# Side-chain changes in a minibinder against a Lacibacter nuclear transport factor 2 family protein

The surface that the binder covered on this nuclear transport factor 2 family protein from Lacibacter was largely hydrophobic. It comprised a tyrosine-bearing helix, strands lined with aliphatic side chains and threonines, and a C-terminal stretch containing methionines and prolines. The 63-residue binder laid two helices across it.

Target sequence: MNKRIGTVLLILFLCQSISAQNITTVIKTEALKMARALAALDIETYLTYTYPTLVSDKASKEKIKQGIDSVEKYKKQYGIKVKSILVGNPSKVVTHKKIMQCTLPQTMTVEIMMGTVETETTLIGLSNDGKKWYFVDAMLYKQNESKAKLPELSPNLVIPPMKQPVMKPAESKN

Starting binder: MTNDELMKAHFDALFAKADALERRGPEAPEEMIRLLADGFREFFKFLFFGEPPSEEVIERYRQ

In silico complex, binder last:
């Protein structure tokens, strides 16, 4: 009897410790897969990490595909190249109305004819089960139409202030 | 205007203003940084979610 209770308590303790470590690793792994897909212009993979209500209808999905397909066009016309897309560590996970939520910094570096632009944005990570994670830029919560399709954020979720973008002008080279 | 036409108009206006700021000298980096950051935020919204910049946003660059 006492050995069975001790065994159950040990299993519960180990599950909690493993889950906390695993959830941070899972979130960052999922976010990196999304970032790599976007940098490679892999539309189908990228869409699997976008929150489902934003891509549930054909028109919304096609708008995102059209944006990604246009990157090659803008590269040719404006000299725009996505140099890198990096993600940082997730914040502590909070749960609100059964949705697990966190933030991650995402840093994008773009090369243009005038130099480079490095921009840091905040991703909102969302999950129903802690295993499948979806991401949206925090700016979508400032758009009424997009916000209406997204889960309500916890008041305990801390969204960092937007960092100033860094632009390095190109040196003159004739 | 189609989404492609809006995004093209956005880049044309954005880079025209960035060119003008670059020619103005040492005060330009901060204003150009803000301009390009805002303009590329619109590009990322278009890229991620298919939402093109509004004509109101584009018109701001032309001022």
């Amino acid at each position: 009897m006492n050995k069975r209770i001790g065994t159950v308590l040990l299993i519960l303790f180990l599950c909690q410790s493993i889950s906390a470590q695993n959830i941070t690793t899972v979130i960052k792994t999922e976010a990196l897969k999304m970032a790599r897909a976007l940098a490679a212009l892999d539309i189908e993979t990228y869409l699997t990490y976008t929150y489902p209500t934003l891509v549930s209808d054909k028109a919304s999905k096609e708008k995102i595909k059209q944006g990604i397909d246009s990157v090659e066009k803008y590269k040719k016309q404006y000299g725009i190249k996505v140099k890198s897309i990096l993600v940082g560590n997730p914040s502590k996970v909070v749960t609100h109305k059964k949705i697990m939520q966190c933030t991650l910094p995402q840093t994008m570096t773009v090369e243009i004819m005038m130099g480079t632009v490095e921009t840091e944005t905040t991703l909102i990570g969302l999950s129903n089960d802690g295993k499948k994670w979806y991401f949206v830029d925090a700016m979508l919560y400032k758009q009424n139409e997009s916000k209406a399709k997204l889960p309500e954020l916890s008041p305990n979720l801390v969204i960092p202030p937007m960092k100033q973008p860094v632009m390095k002008p190109a040196e003159s080279k004739n | 205007m189609t989404n492609d036409e809006l995004m093209k108009a956005h880049f044309d206006a954005l880079f025209a203003k960035a060119d003008a700021l670059e020619r103005r000298g040492p005060e330009a980096p901060e204003e150009m940084i803000r301009l390009l950051a805002d303009g590329f935020r619109e590009f990322f919204k278009f890229l991620f979610f298919g939402e093109p910049p509004s004509e109101e946003v584009i018109e701001r660059y032309r001022q």

All structures and effects on binding described here were computed, not measured. Each variant was made from the baseline, the best design up to that point, and compared with it.

## D4->F

With D4->F in the binder's first helix, predicted binding was essentially unchanged. Aspartate had hydrogen-bonded to target S70, whereas phenylalanine lay against S70, K73 and Y74, with a backbone hydrogen bond to Y74. The new packing may have merely offset the lost side-chain bond, and D4 stayed.

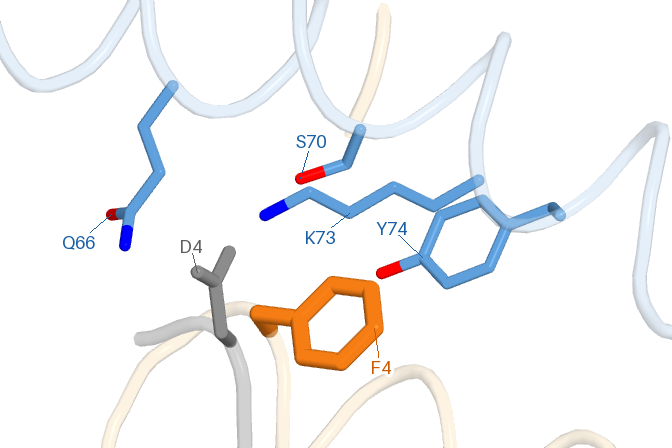
D4->F, with the old side chain in gray, the new one in orange, and target Q66, S70, K73 and Y74 in blue. In every panel, a dashed line is a polar contact in that particular model; the text follows the consensus of the predictions, so the two can differ.

## N3->D/F11->R

The first-helix pair N3->D/F11->R made predicted affinity fall sharply. N3 had hydrogen-bonded to target Q66, and F11 had nestled among target Y74, Y78 and I80. The variant could not be placed reliably and was dropped. A charge in that hydrophobic patch was a plausible cause, but neither change was tested alone.

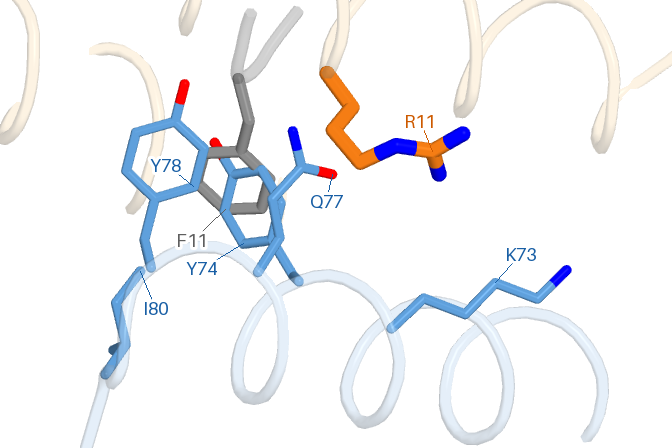
F11->R beside target K73, Y74, Q77, Y78 and I80.

## F46->V

The modelled interaction got weaker with F46->V in the second helix. Phenylalanine had spanned target G67 and Y74, while valine reached only G67. The smaller side chain probably covered too little of the target helix, and it was not kept.

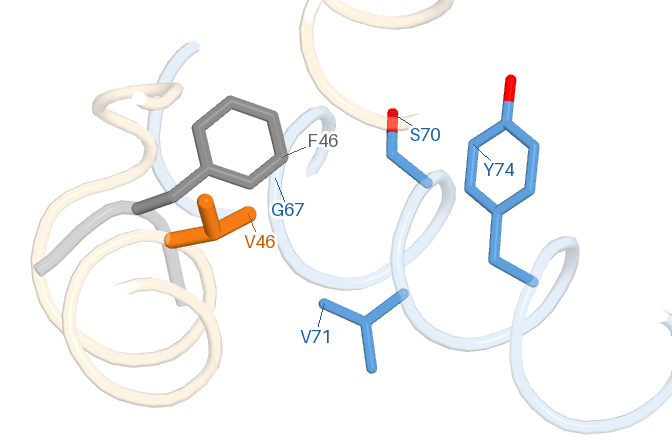
F46->V with target G67, S70, V71 and Y74.

## R41->I

R41->I, also in the second helix, was predicted to diminish binding greatly. Arginine had rested on target M139 and M162. The variant had no dependable bound arrangement, so no new contacts could explain the result, although a short, β-branched side chain may have lacked the necessary reach. R41 remained.

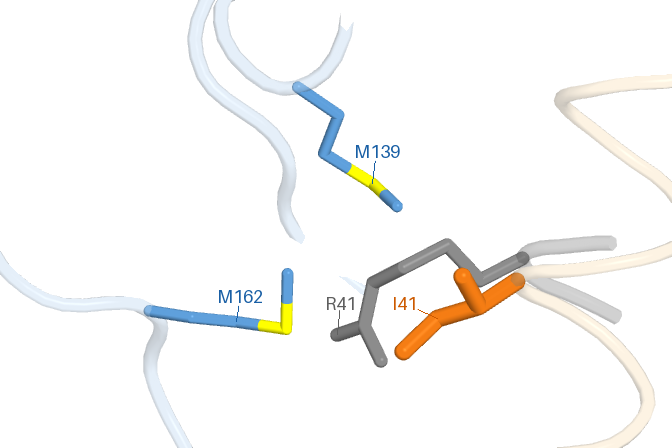
R41->I near target M139 and M162.

## P29->R

Predicted affinity rose with P29->R, near the start of the second helix. Proline had made no consistent contact, whereas arginine lay along target P169 and hydrogen-bonded to the backbone of A170. Its long stem and polar tip apparently extended the interface toward the target's C-terminus. This variant became the baseline.

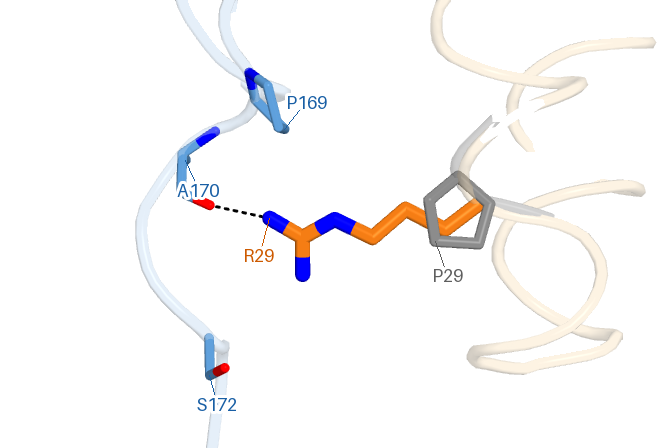
P29->R with target P169, A170 and S172, the old binder overlaid on the new pose.

## R41->W

R41->W left predicted affinity about level. In this baseline, arginine touched target M162 and P165; tryptophan touched both and added K163 and Q164. Taken with the isoleucine result, this suggested that reach and shape mattered more here than charge. The baseline kept arginine.

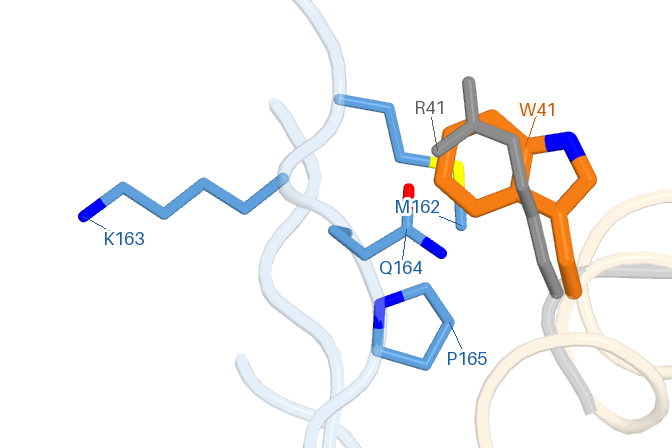
R41->W alongside target M162, K163, Q164 and P165.

## I33->L/F44->I

With I33->L/F44->I in the second helix, the modelled interface deteriorated severely. L33 preserved the contacts with target M167 and P169. I44 still met target M108 and T119 but lost V110, V117 and P165, and binder F15 lost target I80. The contacts implicated the missing ring at position 44, though no variant isolated it. Both changes were discarded.

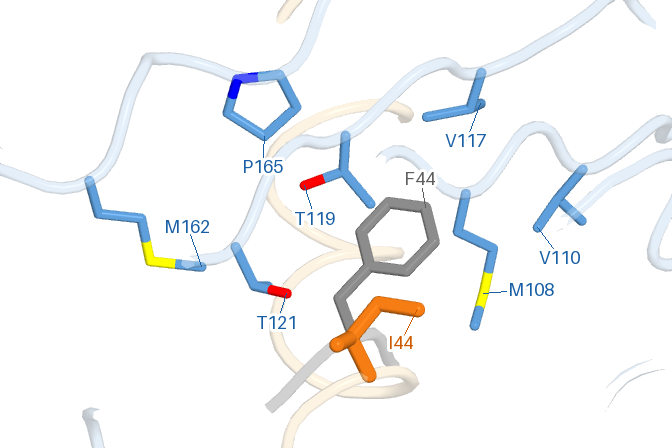
F44->I among target M108, V110, V117, T119 and P165.

## F40->Y

Predicted binding was far weaker after F40->Y, midway along the second helix. Phenylalanine had sat among target I80, I112 and V117, and the variant's placement was too uncertain to interpret. These aliphatic side chains offered a hydroxyl no partner, so burying one was probably costly. F40 was retained.

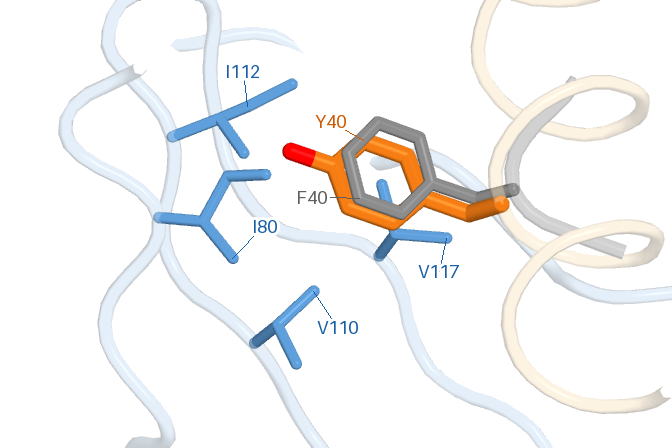
F40->Y with target I80, V110, I112 and V117, the variant overlaid on the earlier pose.

## A37->L

A37->L, one helical turn earlier, made the modelled interaction much weaker. Alanine had fitted against target P165, while the leucine variant yielded no trustworthy complex and was set aside. The helix may have passed too close to the target to accommodate a bulky side chain.

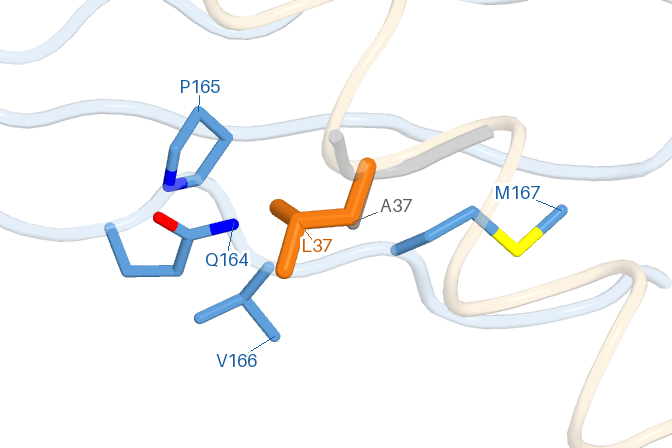
A37->L with target Q164, P165, V166 and M167, the variant overlaid on the earlier pose.

## L47->M

The modelled interaction held steady with L47->M, late in the second helix. Leucine had contacted target M108; methionine also reached L38 and V71, and binder F43 gained V71. The extra contacts brought no clear advantage, perhaps because methionine's flexibility carried a cost, so L47 stayed.

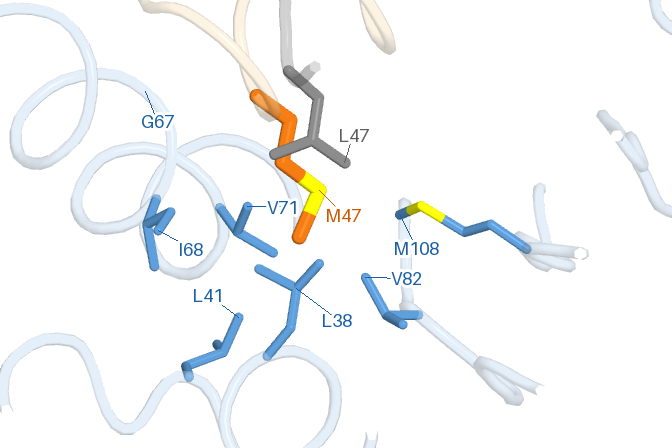
L47->M amid target residues including L38, V71 and M108.

## F11->L/F46->W

Together, F11->L/F46->W improved the modelled interface. L11 met target Y74, Y78 and I80 just as phenylalanine had, suggesting that an aliphatic side chain could serve this patch. F46 had leaned on target Y74, whereas W46, with its indole NH, hydrogen-bonded to S70. Neither change could be credited alone, and both entered the baseline.

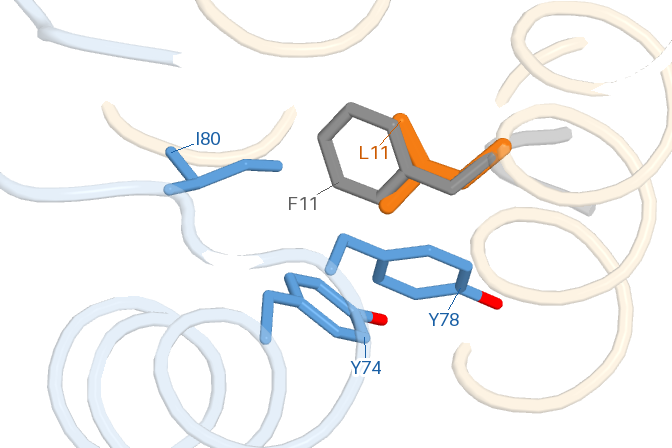
F11->L against target Y74, Y78 and I80.

## F49->A

F49->A, at the end of the second helix, was predicted to boost binding. Phenylalanine had covered target D137, M139 and L140; alanine kept M139 and made a backbone hydrogen bond to Q143. Binder R41 gained target M162 and a hydrogen bond to Q164, and binder F48 gained target D137, although binder A18 lost target M114. Removing the ring may have let its neighbours settle closer. A49 was carried forward.

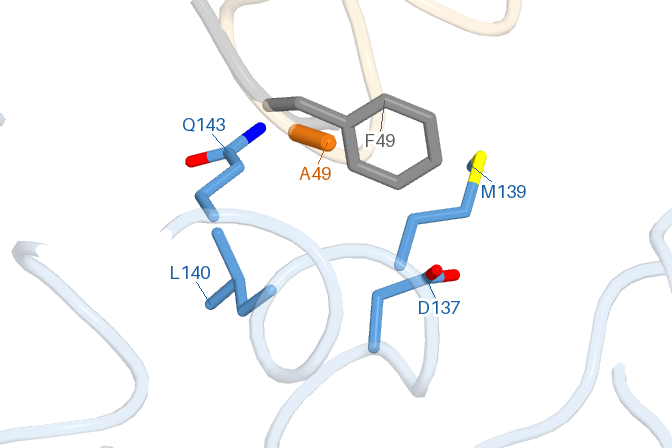
F49->A next to target D137, M139, L140 and Q143.

## F40->Y on the A49 baseline

When F40->Y was repeated on this baseline, predicted affinity fell steeply. Tyrosine kept target I80, I112 and V117 but lost V110. In the first helix, F15 lost target I112 and M114, and K8 lost its backbone hydrogen bond to target Y78. The hydroxyl seemed to disturb the seating of both helices, and the change was again rejected.

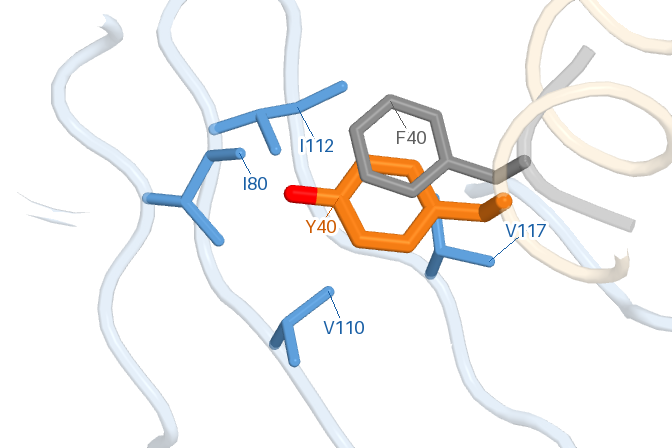
F40->Y among target I80, V110, I112 and V117.

## R29->P

The reversal R29->P made predicted binding weaker. Proline replaced neither arginine's packing against target P169 nor its hydrogen bond to the A170 backbone, and binder F15 and M32 both lost target M114. Arginine thus appeared still to contribute alongside the later changes, and it stayed.

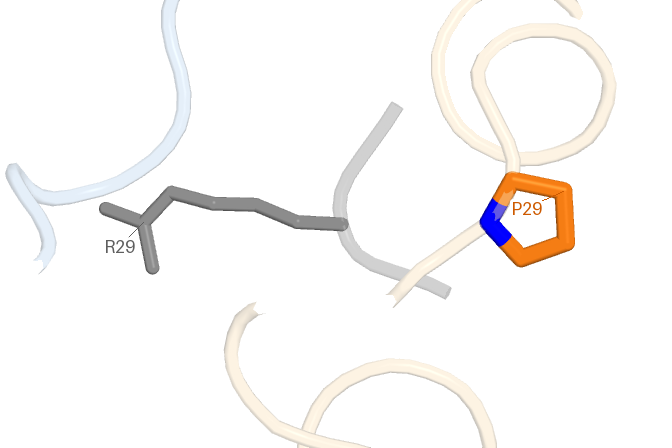
R29->P, the old binder overlaid on the new pose, with no target residue near enough to be drawn.

## F40->M

F40->M made little difference to predicted binding. Methionine held target I112 and V117 while giving up I80 and V110. Its tolerance suggested that this site required a nonpolar side chain more than a ring, consistent with both tyrosine results. The baseline did not change.

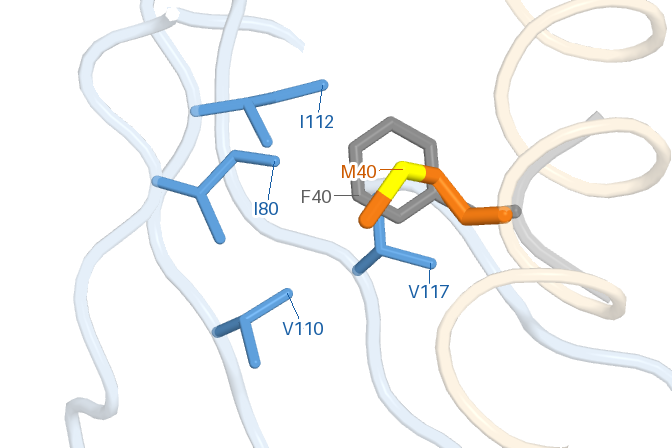
F40->M with target I80, V110, I112 and V117.

## L11->I

With L11->I in the first helix, the modelled interface neither improved nor deteriorated appreciably. Both isomers lay against target Y74 and Y78, a patch that seemed to accept several hydrophobic shapes. L11 was kept.

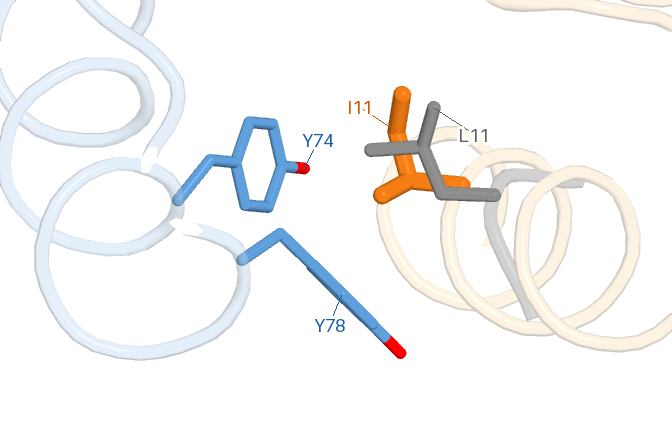
L11->I beside target Y74 and Y78.

## The final design: F11->L/P29->R/F46->W/F49->A

The best design overall was the baseline established by F49->A. Its predicted binding was far stronger than that of the start, and its interface was modelled with confidence.

Final binder: MTNDELMKAHLDALFAKADALERRGPEAREEMIRLLADGFREFFKWLFAGEPPSEEVIERYRQ

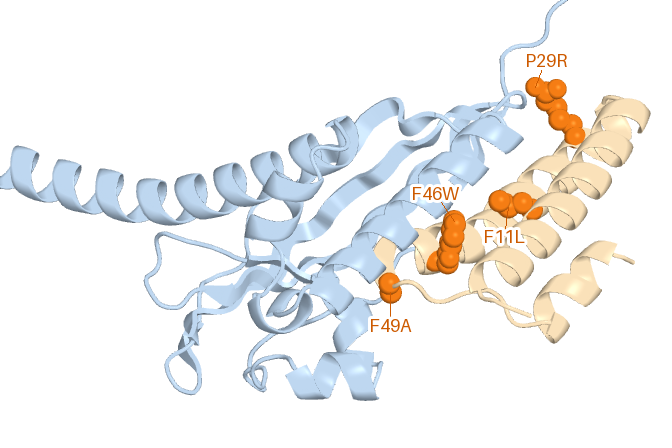
The whole final complex, with the target in pale blue, the binder in pale orange, and side chains that differ from the start as orange spheres.

## What the target wanted from a binder

The predictions favored a hydrophobic core on the binder's second helix. F40 sat among target I80, V110, I112 and V117, where methionine also served. F44 and F48 spread over the strands around target M108 and T119, with leucine or methionine at position 47 beside them.

Along the target helix, the favored designs set a hydrophobic residue at binder position 11 against Y74 and Y78, and a large aromatic at 46 near S70 and Y74. Along the C-terminal stretch, they used arginine at 29 to reach target P169 and A170, and arginine or tryptophan at 41 over target M162 and P165. Small side chains had their place too: alanine was preferred to leucine at 37 and to phenylalanine at 49.

The predictions argued strongly against tyrosine at 40, isoleucine at 41 and leucine at 37, and more moderately against valine at 46 and proline at 29. Arginine at 11 and isoleucine at 44 were also suspect, although each was seen only alongside another change.